Designing a nanobody against a bacterial aldo/keto reductase

The surface this nanobody covers on its target, a bacterial aldo/keto reductase, is made mostly of helices and neighboring loops, with a little strand at one side. It mixes nonpolar side chains with serine, threonine and exposed backbone. All structures and binding outcomes here are computed rather than measured.

Target sequence: RRANAILGEAGFAVSAVQNHYSLLYRSSEYAGILDYCRNNNMTFFAYMVLEQGALSGRYNTTRPMPVGSDRAVKYNPVLPQLEELTKAMAEMGKEKNASVAQVAIAWAISKGAVPLIGATKVQHVLDAAKASTFMLDNDEIKRLESLADDAGIDTRGSWEASMELIS

Starting nanobody: QVQLQESGGGLVQAGGSLRLSCAASGSSISNRFAGWYRQAPGKQREFVAISWVGITAYAGSVKGRFTISRDNAKNTVYLQMNSLEPEDTAVYYCNVREGPNLYWGQGTQVTVSA

Modelled complex:
């Protein structure tokens, strides 16, 4: 039994869904949840759009995430696989006077998601505000998604893997 | 398609207040990014304020004086402008982001006299 079907069967104005969604984790898109929200005038809230900083442009193989954190364990080993993606994001950002993080956020917005990143830090709020002001065209979106798919990185937490078994 | 119409602009003395409105039609703006920008003569359009999901952000030059708010029942975004200064003189535009699309209003003139 699917969680979104259960909420809909409860017969109640389910006005929003909140799920993990990023260039590296598109499960809600593939499960049809993103389209469902669009077609039913529901808001899709995306969290972890920057994958705990992996998609921020701050970290790479020469400047990895600080050792000793759970995110460093998860993401530092795969920073080399992210290089082509973040390089393309930096190139696109140059033309838009935008950071890599802002391009990642703009991608999520272009897919119809409302990002929940940055709520606790002023810079994250400003990044989301900036990302809302420029557009990625269809070719740019396809390029980012292709590079993200080619990176082949699993960003799921254990509970998110369980949710995918439902779809 | 979202259509946006600004109103509430006009002439006001320095120290005064105005409230701008941005009425949206064609689609709900609930939880969408909605913002205010301004363009003074001979200058580029600049950010003023933005709101989404109960979060707001302001340009440093207006923080503490301007407040962005919404009325979801009227599908309208507001900008309350207090303690106005001559430097606030500009055409004020609202915008809304809906998925891949960015919509702008036609603008409303605000003039602050010394």
């Amino acid at each position: 039994r699917r969680a979104n079907a259960i909420l809909g069967e409860a017969g109640f104005a389910v006005s929003a869904v909140q799920n993990h969604y990023s260039l590296l984790y598109r499960s809600s898109e593939y499960a049809g949840i993103l389209d469902y929200c669009r077609n039913n005038n529901m808001t899709f809230f995306a969290y972890m759009v920057l994958e705990q900083g992996a998609l921020s442009g701050r970290y790479n193989t020469t400047r990895p995430m600080p050792v000793g954190s759970d995110r460093a364990v998860k993401y530092n080993p795969v920073l080399p696989q992210l290089e082509e993606l973040t390089k393309a994001m930096a190139e696109m950002g140059k033309e838009k006077n935008a950071s890599v993080a802002q391009v990642a956020i703009a991608w999520a917005i272009s897919k119809g998601a409302v990002p929940l990143i940055g709520a606790t830090k002023v810079q994250h709020v400003l990044d989301a505000a900036k990302a809302s002001t420029f557009m990625l065209d269809n070719d740019e979106i396809k390029r980012l998604e292709s590079l993200a798919d080619d990176a082949g990185i699993d960003t799921r937490g254990s509970w998110e893997a369980s949710m995918e078994l439902i779809s | 398609q979202v259509q946006l119409q600004e109103s509430g602009g006009g002439l006001v003395q320095a120290g005064g207040s105005l409230r701008l409105s941005c009425a949206a039609s064609g689609s709900s703006i609930s939880n969408r990014f909605a913002g205010w920008y301004r363009q003074a003569p001979g200058k580029q359009r600049e950010f003023v304020a933005i709101s989404w999901v109960g979060i707001t952000a302001y340009a440093g030059s207006v923080k503490g004086r301007f407040t962005i708010s919404r009325d979801n029942a009227k599908n309208t975004v507001y900008l309350q402008m207090n303690s106005l200064e001559p430097e606030d003189t500009a055409v004020y535009y609202c915008n809304v982001r809906e998925g891949p699309n960015l919509y702008w209003g036609q603008g409303t003139q605000v003039t602050v006299s010394a």

Numbering runs sequentially along each chain and follows no antibody scheme. Each candidate carries mutations in the binder and is compared with the parent, the best design so far.

1. Is Phe33 to Tyr expected to increase the binder's affinity for the target? Prediction: No; a decrease is expected. Phe33, in CDR1, rests against the target's Ile109, Pro115, Ala128 and Ser132. With tyrosine, no reliable binding pose emerges. This largely nonpolar patch may lack room for the added hydroxyl.

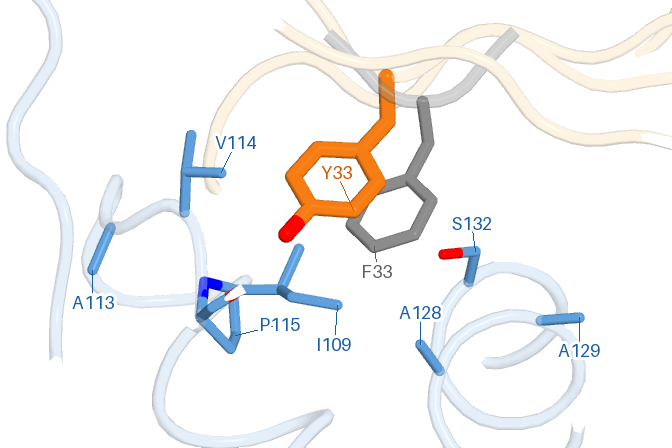
Phe33 to Tyr near target Ile109, Pro115 and Ser132, with the old side chain gray, the new one orange and target residues blue. Each close-up shows one of several predicted models, with close polar atoms joined by dashes; the text goes by what most predictions agree on, which may be fewer bonds.

2. Should I expect Phe33 to Trp to leave binding intact, or change it? Prediction: Change it, for the worse. The phenyl ring's contacts give way to an uncertain pose. Tryptophan is also aromatic but larger, which suggests that size matters here.

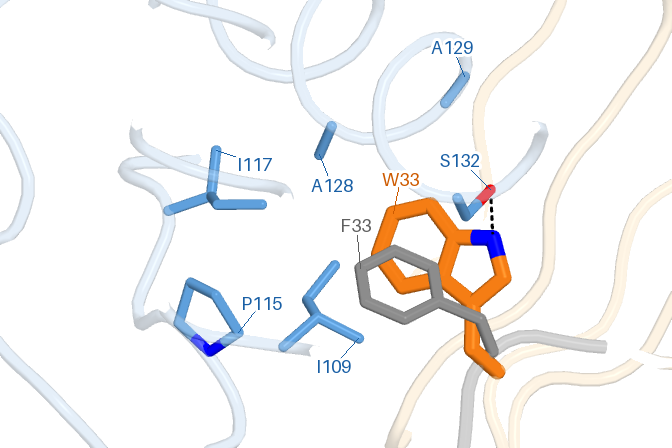
Phe33 to Trp near target Ile109, Pro115 and Ala128.

3. Is this binder improved by Phe33 to Leu with Leu102 to Thr? Prediction: It appears not; binding worsens. Leu102, in CDR3, lies against target Met135 in the parent. Both mutations trim nonpolar surface, and the model cannot place the candidate confidently. Either could be responsible.

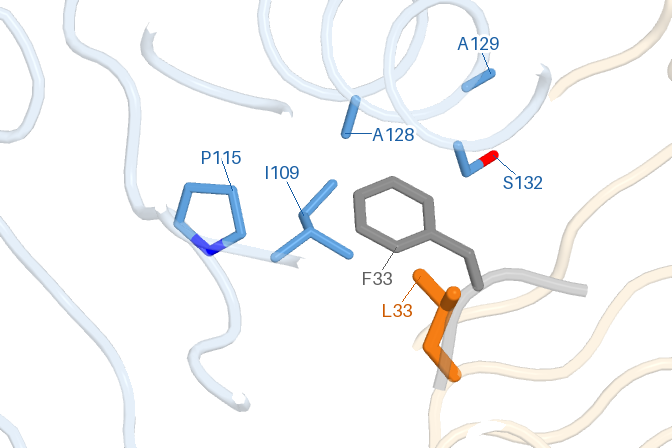
Phe33 to Leu near target Ile109, Ala128 and Ser132.

4. Does Leu102 to Tyr improve binding? Prediction: No, it makes binding worse. Leucine's contact with target Met135 is replaced by no dependable arrangement. A broad, rigid ring may fit this spot less well than an aliphatic chain.

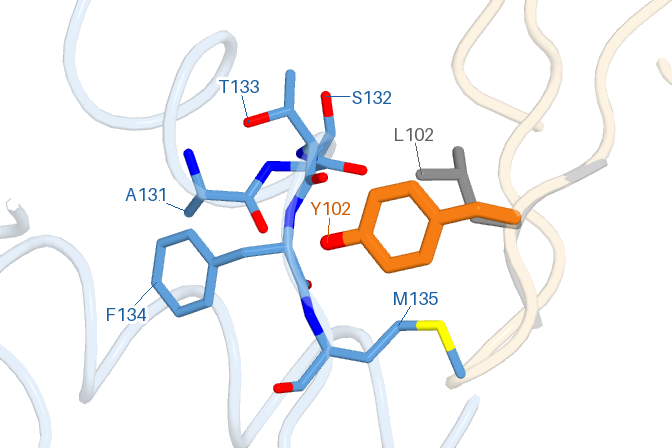
Leu102 to Tyr, overlaid on the parent's pose, near target Thr133 and Met135.

5. What is the net effect of Arg97 to Tyr, Pro100 to Ile and Leu102 to Phe? Prediction: A net loss in binding. In the parent's CDR3, Arg97 lies along target Ile109 and hydrogen-bonds to Ser110 and the backbone of Ser132 and Phe134. Pro100 touches target Ser110, and Leu102 meets Met135. The candidate has no trustworthy pose, so the loss cannot be traced to one mutation.

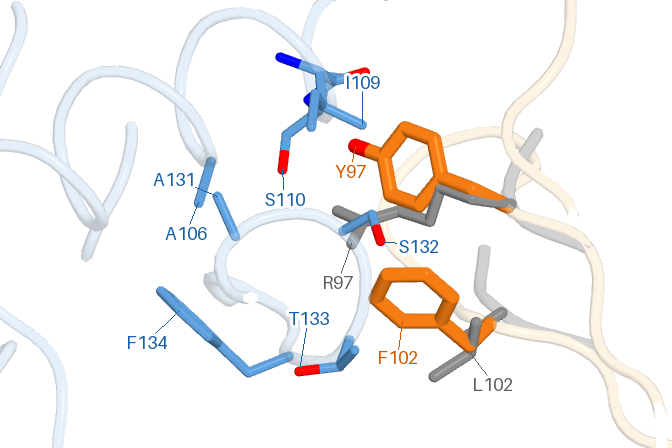
Arg97 to Tyr and Leu102 to Phe, overlaid on the parent's pose, near target Ile109, Ser132 and Phe134.

6. Is Gly99 to Glu expected to increase affinity? Prediction: No; a decrease is expected. Gly99, in CDR3, only grazes the target's Ile109, Ser110 and Gly112, yet glutamate leaves the pose unresolved. The loop may need glycine's flexibility, or have no space for a side chain.

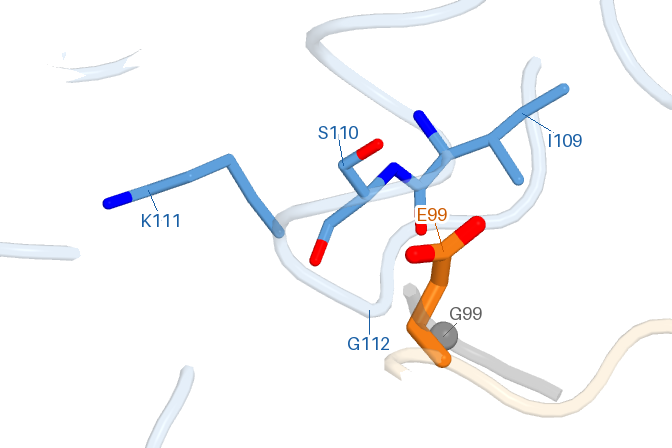
Gly99 to Glu, overlaid on the parent's pose, near target Ile109, Ser110 and Gly112.

7. Should I expect Ile50 to Asn with Leu102 to Tyr to leave binding intact, or change it? Prediction: Change it, for the worse. Ile50, in CDR2, covers target Ala129, whose methyl group offers an amide no hydrogen bond. No convincing pose is found, but Tyr102 is unfavorable by itself, so asparagine's share is unknown.

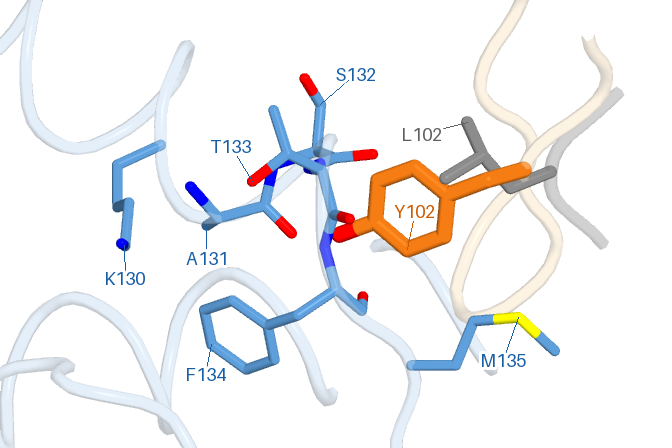
Leu102 to Tyr, overlaid on the parent's pose, near target Ser132, Thr133 and Met135.

8. Is this binder improved by Ile50 to Leu with Arg97 to Lys? Prediction: It appears not; binding worsens. Both mutations look conservative, yet the pose becomes uncertain. Lysine keeps the charge but may not span the target's Ser132 and Phe134 backbone as arginine does. Leucine's different branching beside target Ala129 could also matter.

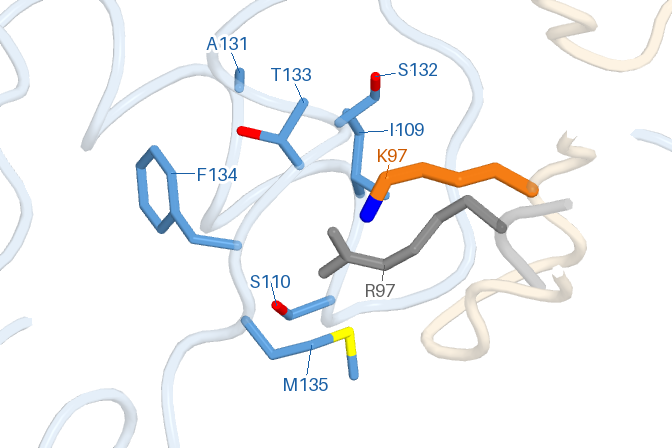
Arg97 to Lys near target Ile109, Ser132 and Phe134.

9. Does Ala57 to Val improve binding? Prediction: Yes, by a large margin. This CDR2 position only brushes the target's Val125 and Leu126, both before and after, and binder Ile50 loses its contact with target Ala129. Valine plausibly suits these nonpolar neighbors, but the contacts do not explain so large a gain. This candidate becomes the parent.

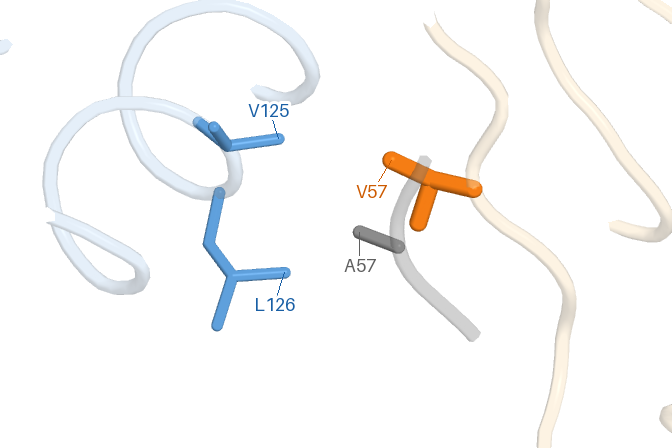
Ala57 to Val near target Val125 and Leu126.

10. What is the net effect of Phe33 to Leu with Leu102 to Val? Prediction: A net loss in binding. Val102 still meets target Met135, but Leu33 loses Ala128 and only skims Ile109 and Ser132. The binder shifts: its Trp52 trades target Val125 and Ala129 for Ile109, which its Arg97 leaves. New contacts, from binder Arg32 to the target's Arg38 backbone and from binder Phe47 to target Thr133, do not compensate. Leucine may underfill the phenylalanine site, though Val102 could contribute.

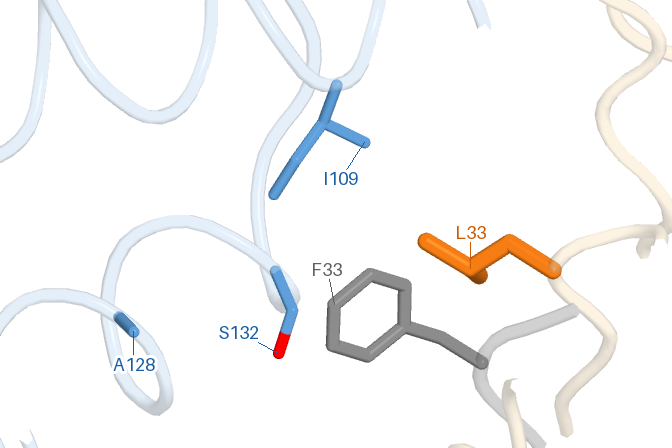
Phe33 to Leu near target Ile109, Ala128 and Ser132.

11. Are Ser30 to Thr, Arg97 to Phe and Gly99 to Leu together expected to increase affinity? Prediction: No; a large decrease is expected. Ser30, in CDR1, has no lasting target contact. Phenylalanine cannot supply Arg97's hydrogen bonds to the target backbone, and leucine adds bulk near target Ser110. Either might explain why no credible pose remains.

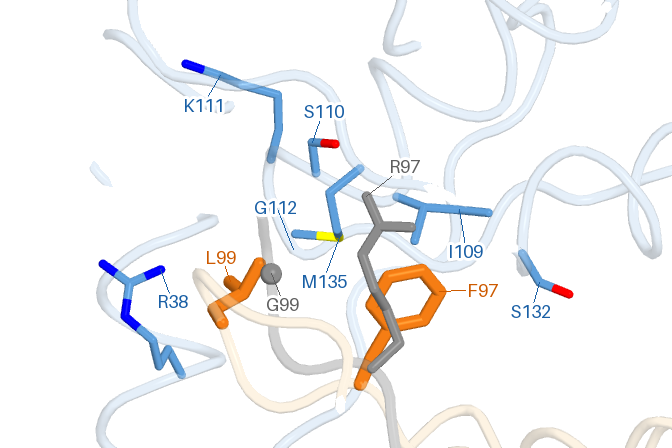
Arg97 to Phe and Gly99 to Leu near target Ile109, Ser110 and Ser132.

12. Should I expect Pro100 to Asn with Leu102 to Met to leave binding intact, or change it? Prediction: Change it, for the better. Asn100 keeps proline's contact with target Ser110 and adds a backbone-to-backbone hydrogen bond there, plausibly using the NH that proline lacks. It also touches target Met135 and hydrogen-bonds to the Leu136 backbone. Flexible Met102 reaches target Thr133 as well as Met135. Elsewhere, binder Val57 gains target Ala129, and binder Arg97 settles against target Ser132. The mutations share the credit, and both pass into the new parent.

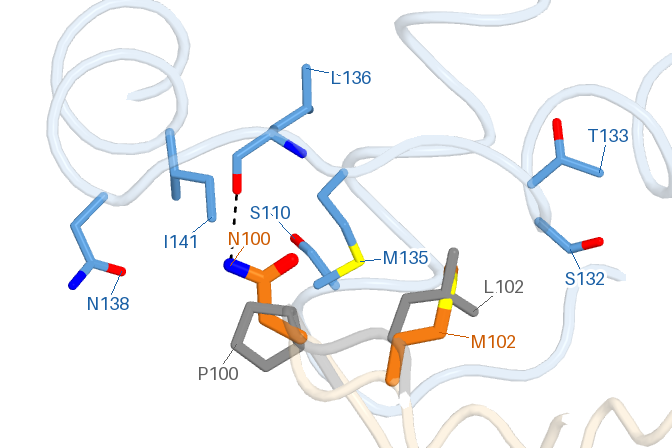
Pro100 to Asn and Leu102 to Met near target Ser110, Thr133, Met135 and Leu136.

13. Is this binder improved by Arg32 to Lys, Ala34 to Val and Ile55 to Ala? Prediction: It appears so. The mutated positions reveal little about why. In CDR1, residue 32 stays at the fringe of target Asn41, and residue 34 still makes no steady contact. In CDR2, residue 55 remains marginal to target Val125. The gains lie elsewhere: binder Asn31 hydrogen-bonds to the target's Met42 backbone, framework Tyr37 meets target Thr133, and binder Ile50 regains target Ala129. The trio may help seat the loops, and all three are carried forward.

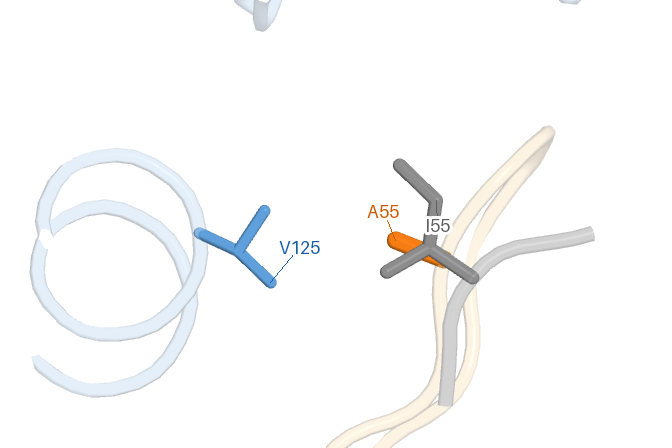
Ile55 to Ala near target Val125.

14. Does combining Ser28 to Gly, Arg97 to Asn and Gly99 to Leu improve binding? Prediction: No, it makes binding much worse. Ser28, in CDR1, hardly reaches target Asn41. Asparagine is probably too short to replace Arg97 at the target's Ser132 and Phe134 backbone, while Leu99 may crowd the loop. With no settled pose, these effects cannot be separated.

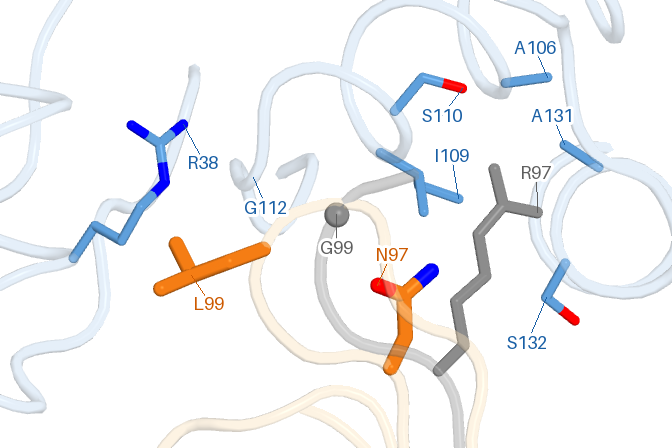
Arg97 to Asn and Gly99 to Leu near target Ile109, Gly112 and Ser132.

15. What is the net effect of Arg97 to Gln? Prediction: A large net loss in binding. This mutation isolates Arg97, which lies on target Ile109 and bonds to the Ser132 and Phe134 backbone. Glutamine can donate hydrogen bonds, yet yields no reliable pose. The site seems to need arginine's reach together with its charged, multi-donor tip.

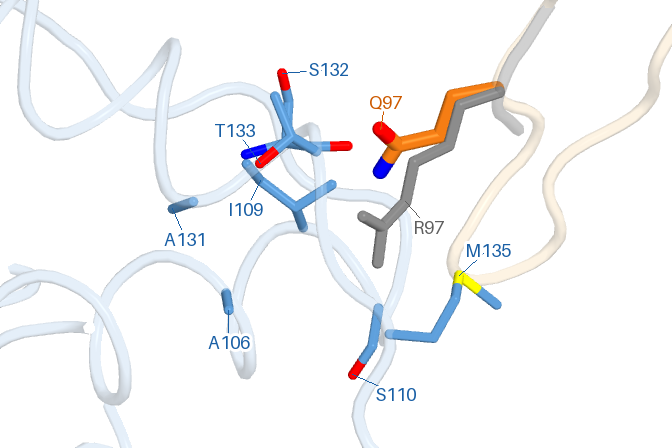
Arg97 to Gln, overlaid on the parent's pose, near target Ile109, Ser132 and Met135.

16. Are Ser28 to Ala, Arg97 to Asp and Met102 to Phe together expected to increase affinity? Prediction: No; a large decrease is expected. Ser28 is peripheral, but aspartate brings a short, negative side chain to where Arg97 donates hydrogen bonds to the target backbone. Phenylalanine replaces methionine's pliable contact with target Thr133 and Met135. The pose is again uncertain, and losing arginine may be enough to explain it.

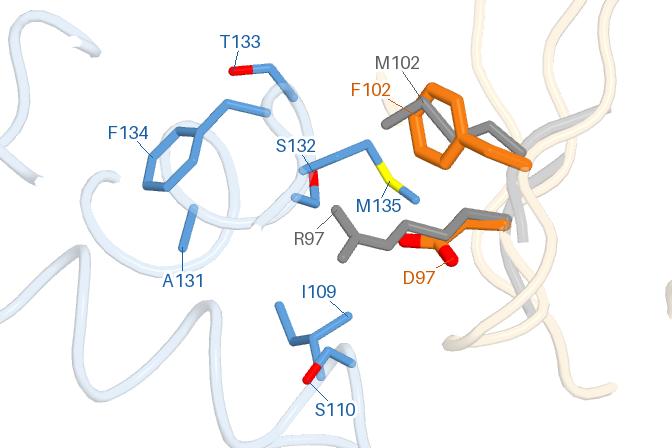
Arg97 to Asp and Met102 to Phe, overlaid on the parent's pose, near target Ser132, Thr133 and Met135.

The best design overall is candidate 13, which carries Lys32, Val34, Ala55, Val57, Asn100 and Met102. Its predicted binding is far better than the starting nanobody's, although the modelled interface is only moderately confident.

Final nanobody: QVQLQESGGGLVQAGGSLRLSCAASGSSISNKFVGWYRQAPGKQREFVAISWVGATVYAGSVKGRFTISRDNAKNTVYLQMNSLEPEDTAVYYCNVREGNNMYWGQGTQVTVSA

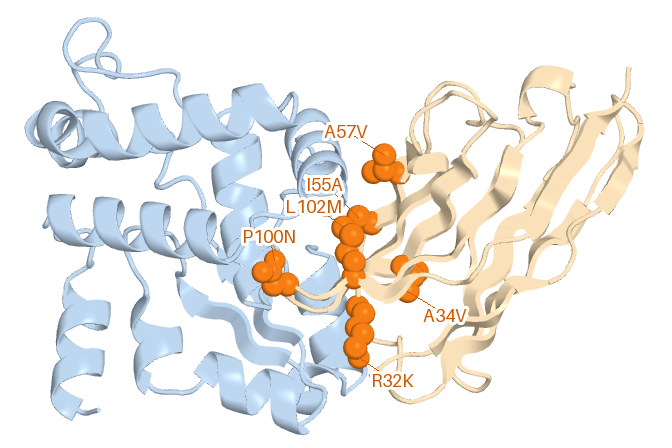
The final complex, with the target pale blue, the binder pale orange and side chains that differ from the start as orange spheres.

What does this target want from a binder? The predictions favor arginine at 97, bonding to the target's Ser132 and Phe134 backbone, and phenylalanine at 33, against target Ile109 and Ser132. They favor nonpolar cover for the target helix bearing Val125, Leu126, Ala128 and Ala129, supplied by binder Ile50, Trp52 and Val57. Binder Val53 and Tyr37 extend that cover to target Phe45 and Thr133.

Toward the edges, the predictions favor hydrogen-bonding residues: binder Asn31 at target Asn41 and Met42, and binder Asn100 at target Ser110 and Leu136, paired with flexible Met102 over target Thr133 and Met135. They disfavor replacing Arg97, enlarging or shrinking Phe33, putting an aromatic ring at 102, and giving Gly99 a sizable side chain, with the firmest evidence coming from mutations tested alone.